Reshaping a minibinder against a GIY-YIG nuclease family protein

The surface covered by the binder was a patch of loops and adjoining helices on a GIY-YIG nuclease family protein from a Candidatus Poseidoniales archaeon. One loop presented a glutamate and two tyrosines, while the helices nearby carried lysines and arginines.

Target sequence: MAFDDFQKHCKECKKGKPCGKFHIYVMTVDPRLKVGKKSKKVRFRKINPDTHQNGKALYVGKCECSPRCRQSKHRNYNSKKPTKWSCYCGKYESNNLYHPYRDKPTRIHDFLKGEYGYLQPKLFRKLNPFKTSEDANNAEEELAIQLRKDGFAVWAGHHDDKIVERFDLENNITE

The starting design, a 63-residue minibinder: SEEIERRAAEVLSLIAGLTPEQQEKVKRFIGHVLGTTLPVDEIDYDDDDLDNAFQIIRDVVNE

Every structure and effect reported here was computed, and none was measured. In the starting model, the binder's second helix lay against the target loop bearing G114, E115, Y116 and Y118. Its third helix also met Y118 and reached the target's K8, R75 and R125. Each step altered the best design so far and was judged against it.

The first step, D46A, changed the loop before the binder's third helix, and it seemed to leave predicted affinity far lower. D46 had formed a salt bridge with the target's K122, and the alanine variant could not be placed on the target with confidence. Alanine has no charge to offer a lysine, so the loss of that pairing was a plausible cause. The starting design was kept.

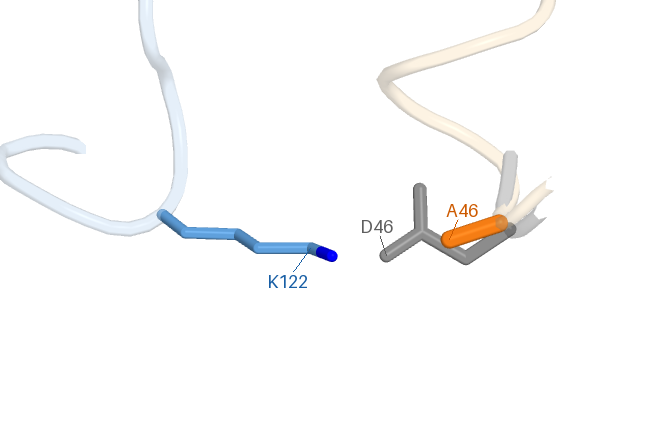
D46A near the target's K122, with the old side chain in gray, the new one in orange and target residues in blue. Each close-up shows one of several predicted models, with close polar atoms joined by dashes; the text goes by what most predictions agree on, which may be fewer bonds.

With F29W, in the second helix, predicted binding improved. Phenylalanine had rested against the target's G114 and E115. Tryptophan kept those contacts, reached Y118 as well and formed a hydrogen bond to E115. Its larger ring system probably covered the loop more fully, and it carries a hydrogen bond donor that phenylalanine lacks. F29W was carried forward.

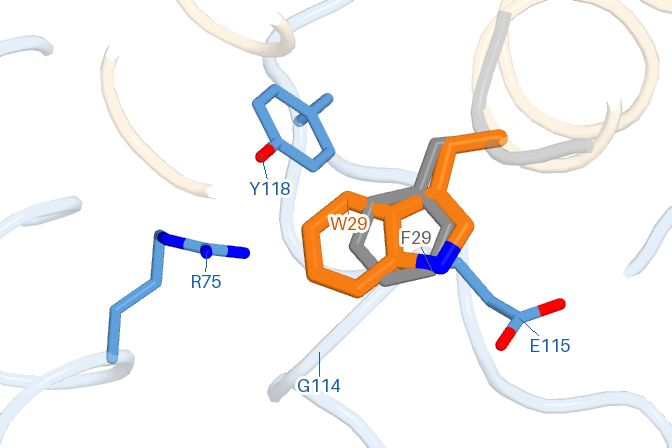
F29W among the target's R75, G114, E115 and Y118.

When W29L and D46M went in together, the best design so far remained much the better binder in the prediction. No reliable complex emerged. Leucine removed the ring that had lain across the target's G114, E115 and Y118, while methionine removed the charge facing K122. Either loss could have been responsible.

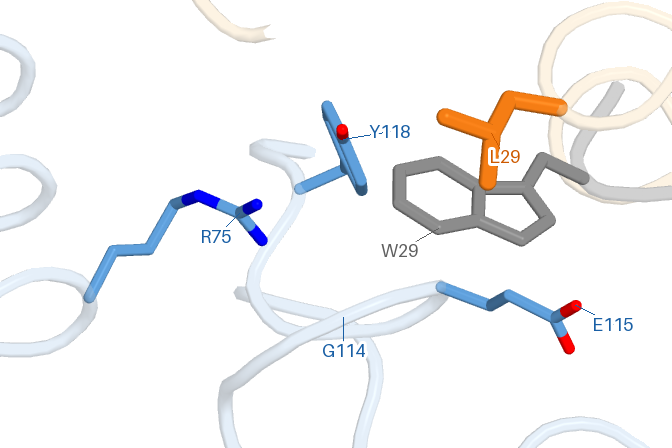
W29L with the target's R75, G114, E115 and Y118.

Engineered into the third helix, N52W and I56Y greatly loosened modelled binding. N52 had made a hydrogen bond to the backbone of the target's L119, and I56 had leaned on Y118. The binder now sat differently, with its W52 against the target's Y101 and K104 and its Y56 against R102. The two bulky rings may not have fitted the original interface, and the new contacts evidently did not compensate.

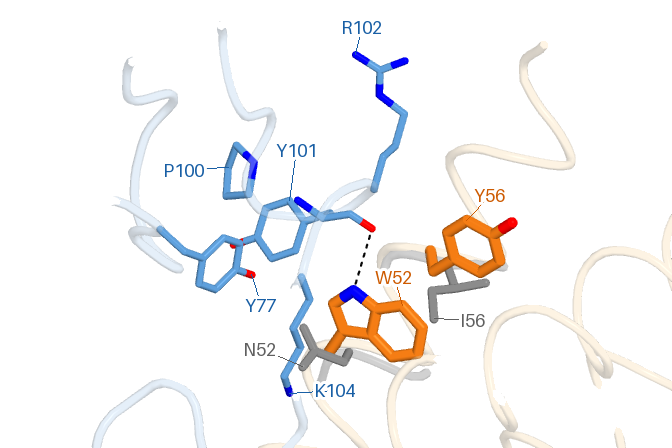
N52W and I56Y near the target's Y101, R102 and K104, with the old binder laid onto the new pose.

R28Y in the second helix, compared with the best design so far, produced far looser predicted binding. Arginine had formed a salt bridge with the target's E115, and with tyrosine the binder's placement became uncertain. Tyrosine can donate a hydrogen bond but has no positive charge, which this glutamate appeared to favor.

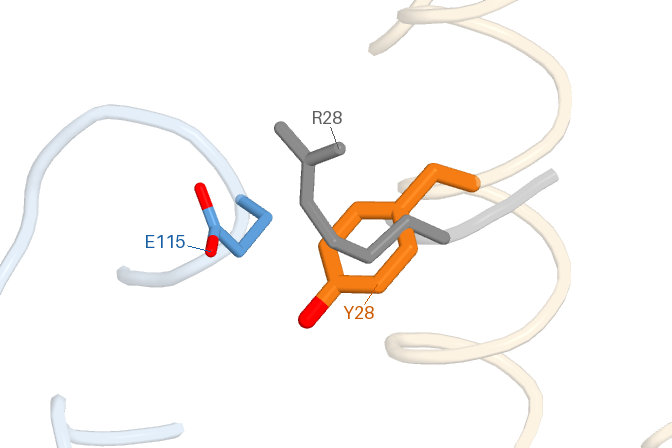
R28Y beside the target's E115.

When W29H and N52H were introduced, computed binding weakened sharply. The model gave no trustworthy arrangement in which to examine the histidines. A smaller ring at position 29 might have covered less of the target loop, and a ring at 52 might have missed asparagine's hydrogen bond to the target's L119, but the two effects could not be separated.

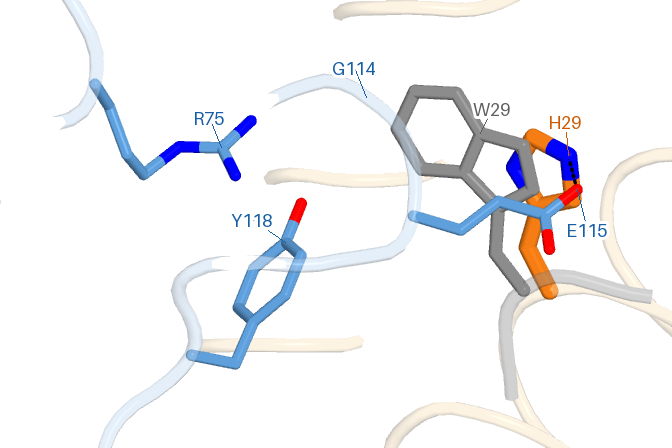
W29H with the target's R75, G114, E115 and Y118.

D49S and D51N, both in the third helix, appeared to leave predicted affinity much lower. D49 had only grazed the target's K122, and serine made no lasting contact. D51 had held a salt bridge with the target's K8 and touched M1, whereas asparagine merely rested against K8. Hydrogen bonds from the second helix to the target's E115 and K56 also vanished. Removing two negative charges beside a basic surface may have unsettled the wider interface.

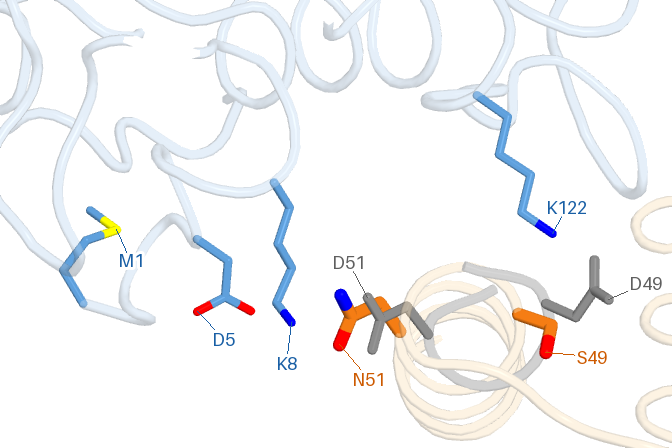
D51N and D49S with the target's M1, D5, K8 and K122.

With Q55R, in the third helix, modelled binding worsened greatly. Arginine still lay against the target's Y118, as glutamine had, but it also pressed up to the target's R68, and repulsion between these positive charges was a likely cost. Elsewhere the binder's W29 lost touch with Y118, and its D51 no longer rested on M1.

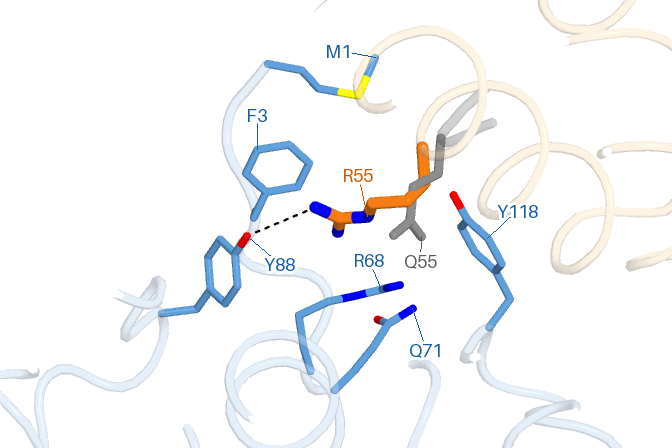
Q55R amid target residues including R68, Q71 and Y118.

When G35A and N52R went ahead, the best design so far was predicted to remain the stronger binder by a wide margin. The variant had no dependable placement. G35, in the loop after the second helix, had only brushed the target's K56, although glycine can matter for the backbone shapes it permits. Arginine at 52 may have been too long to replace asparagine beside the target's L119. Neither substitution was tested alone.

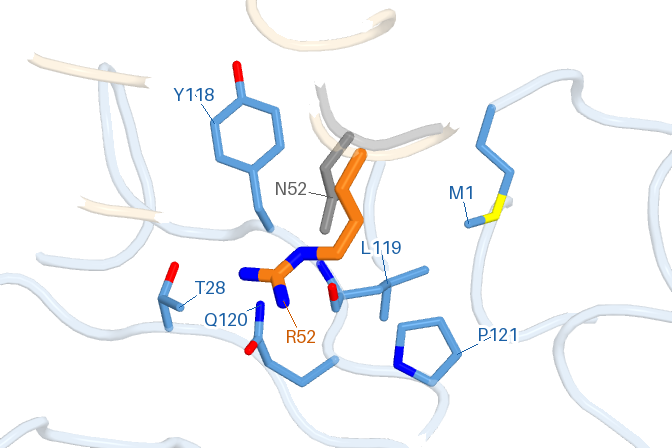
N52R near the target's Y118, L119, Q120 and P121, with the variant laid onto the earlier design's pose.

Built into the best design so far, H32N and L38K tightened predicted binding. In the second helix, H32 had made hydrogen bonds to the target's E115 and Y116. The smaller asparagine kept a bond to E115 and still lay against Y116. Loop position 38 had no steady contact with the target before or after, and the binder's W29 lost its hydrogen bond to E115. The contacts did not explain the gain, and neither substitution could claim it alone. Both were carried forward alongside F29W.

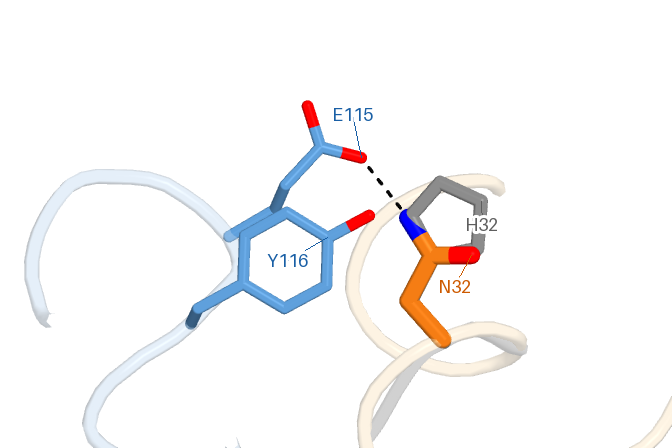
H32N beside the target's E115 and Y116.

V33H in the second helix, set against this updated design, produced looser computed binding. The backbone hydrogen bond with the target's K56 survived, but histidine traded valine's contact with Y118 for a hydrogen bond to Q120. The binder's W29 and N32 also stopped resting on Y118 and Y116, respectively. Nonpolar contact with the tyrosines seemed to be worth more than the added polar bond.

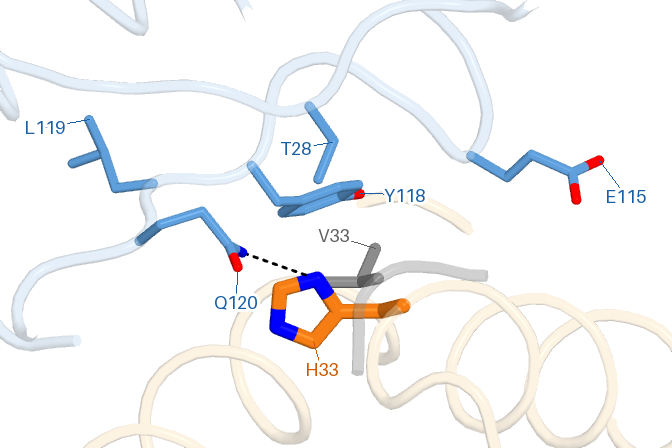
V33H with target residues including E115, Y118 and Q120.

Once W29N and D59T were introduced, predicted binding fell steeply. Asparagine at 29 touched only the target's E115, giving up G114 and Y118. In the third helix, D59 had made a salt bridge with the target's R75 and a hydrogen bond to Y118, and threonine scarcely reached either. Both substitutions thus drew back from the same tyrosine, which may have explained the size of the loss.

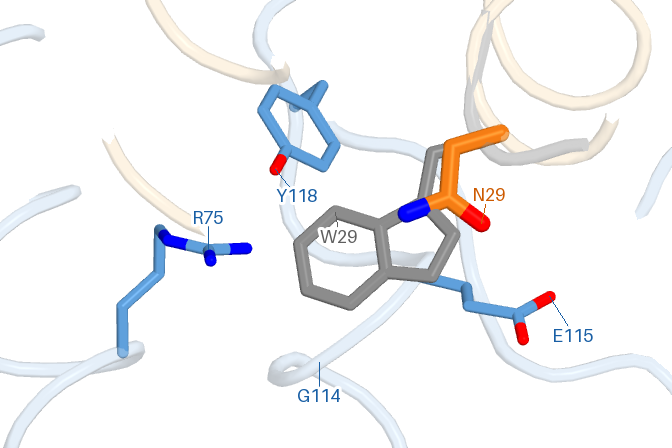
W29N with the target's R75, G114, E115 and Y118.

L34M, at the end of the second helix, seemed to leave predicted affinity about where it was. Leucine and methionine alike only skimmed the target's K56, so exchanging one nonpolar side chain for another probably mattered little here. The binder's D46 gained some contact with the target's K122, without evident benefit. Leucine was retained.

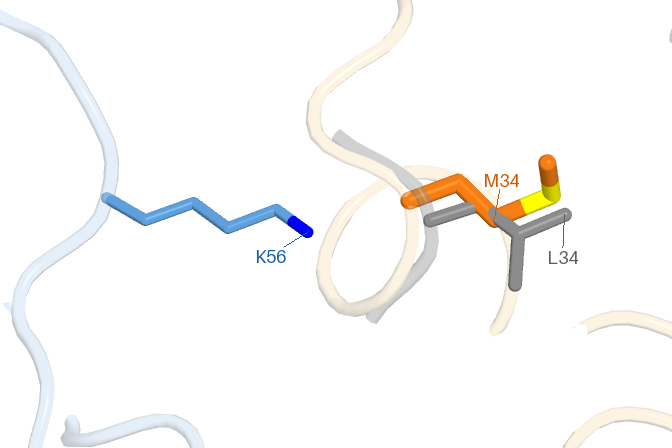
L34M near the target's K56.

With R28K and D59S, modelled binding worsened. Lysine preserved the salt bridge to the target's E115. Serine made a hydrogen bond to R75 but lost aspartate's salt bridge and its bond to Y118, and the binder's W29 slipped off Y118 too. The contacts pointed toward position 59 as the likelier cause, though the paired change could not establish that.

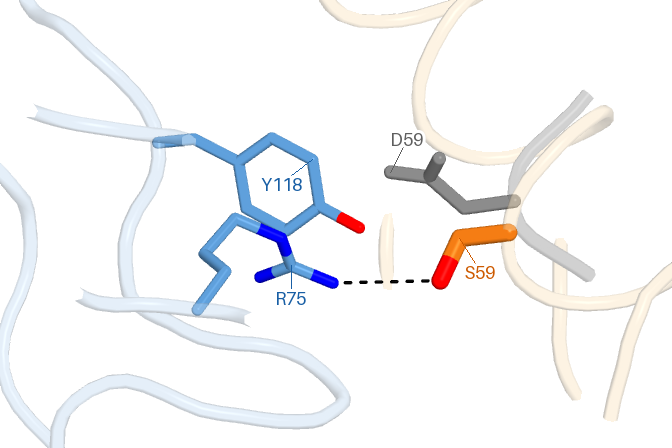
D59S with the target's R75 and Y118.

When W29F and D48A were made together, the best design so far stayed far ahead in predicted binding. The model could not settle on a position for this variant. D48, early in the third helix, had lain against the target's P121 and paired with R125. Phenylalanine at 29 had supported a defined complex in the starting design, though less well than tryptophan, so losing the aspartate probably added to the damage.

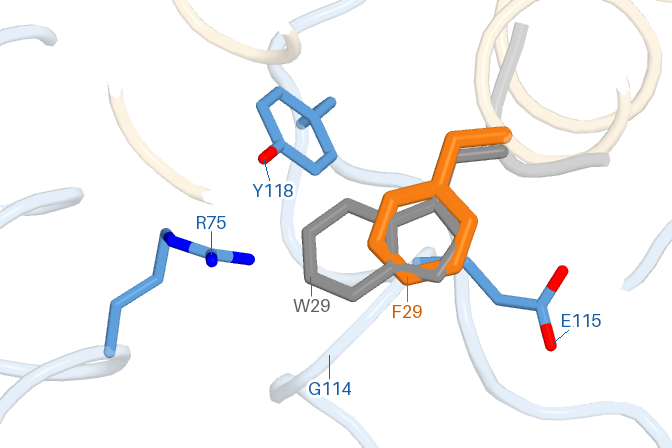
W29F with the target's R75, G114, E115 and Y118.

Engineered this time into the design carrying N32 and K38, Q55R loosened predicted binding. Arginine again kept contact with the target's Y118 while bringing its charge near R68. The binder's N32 came away from Y116, and its D51 from M1. A setback in both backgrounds strengthened the inference that positive charge was unwelcome here.

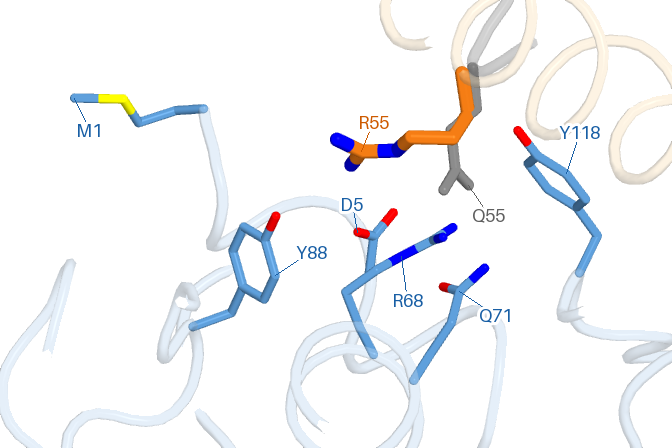
Q55R amid target residues including M1, R68 and Y118.

D48E with D59S, compared with the best design so far, produced much looser computed binding. No convincing complex was found. Glutamate kept the charge that had paired with the target's R125 but added length, while serine removed the charge facing R75. D59S had cost less when combined with R28K, hinting that reach as well as charge mattered at position 48.

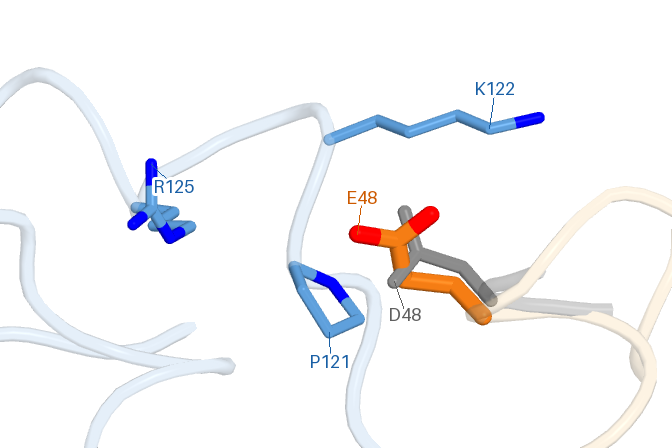
D48E beside the target's P121, K122 and R125.

When V33L was introduced, predicted binding stayed about the same. Like valine, leucine lay against the target's Y118 and kept the backbone hydrogen bond with K56. The binder's D47 gained a salt bridge to K8, and its D51 and R58 gained hydrogen bonds to M1, while its R28 lost the salt bridge to E115. These shifts may have cancelled out, and valine was retained.

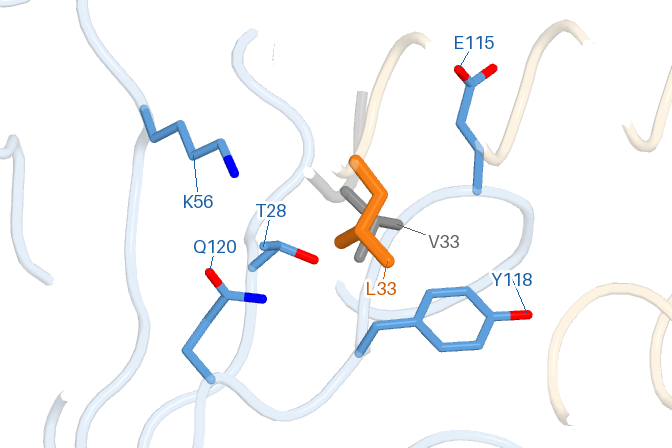
V33L with target residues including K56, E115 and Y118.

The best design overall carried F29W, H32N and L38K. Its interface was modelled with confidence, and it was predicted to bind far better than the starting design.

Final sequence: SEEIERRAAEVLSLIAGLTPEQQEKVKRWIGNVLGTTKPVDEIDYDDDDLDNAFQIIRDVVNE

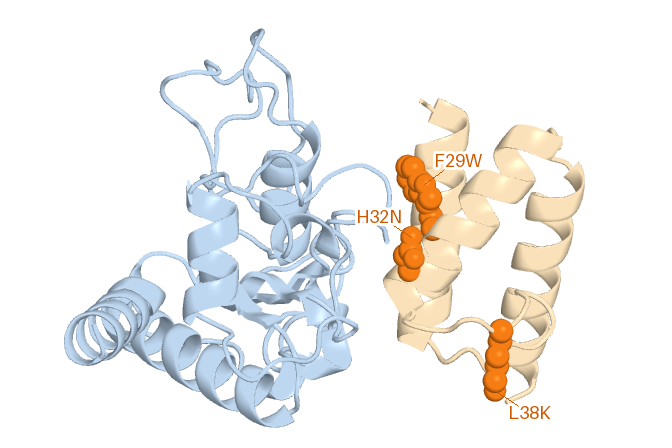
The whole final complex, with the target in pale blue, the binder in pale orange and the side chains that differ from the start as orange spheres.

Taken together, the predictions favored a binder that covered the target loop from G114 to L119 and surrounded Y118. On the binder's second helix, that meant tryptophan at 29, the only substitution to help on its own, and a nonpolar side chain such as valine or leucine at 33. It also meant a positive residue at 28 and a hydrogen bond donor at 32, both facing the target's E115, although asparagine at 32 was only tested together with lysine at 38. On the third helix, the favored design kept N52 against the backbone of the target's L119, with Q55 and I56 against Y118.

Around that center, the predictions favored binder aspartates opposite the target's basic residues: D46 with K122, D48 with R125, D51 with K8 and D59 with R75. Only D46 was changed alone, so the case for the others rested on paired substitutions. The models disfavored removing those charges, shrinking the ring at 29, placing histidine at 33 and putting arginine at 55 near the target's R68. Every variant with a larger residue at 52 also fared poorly, including the one with tyrosine at 56, though each carried two substitutions.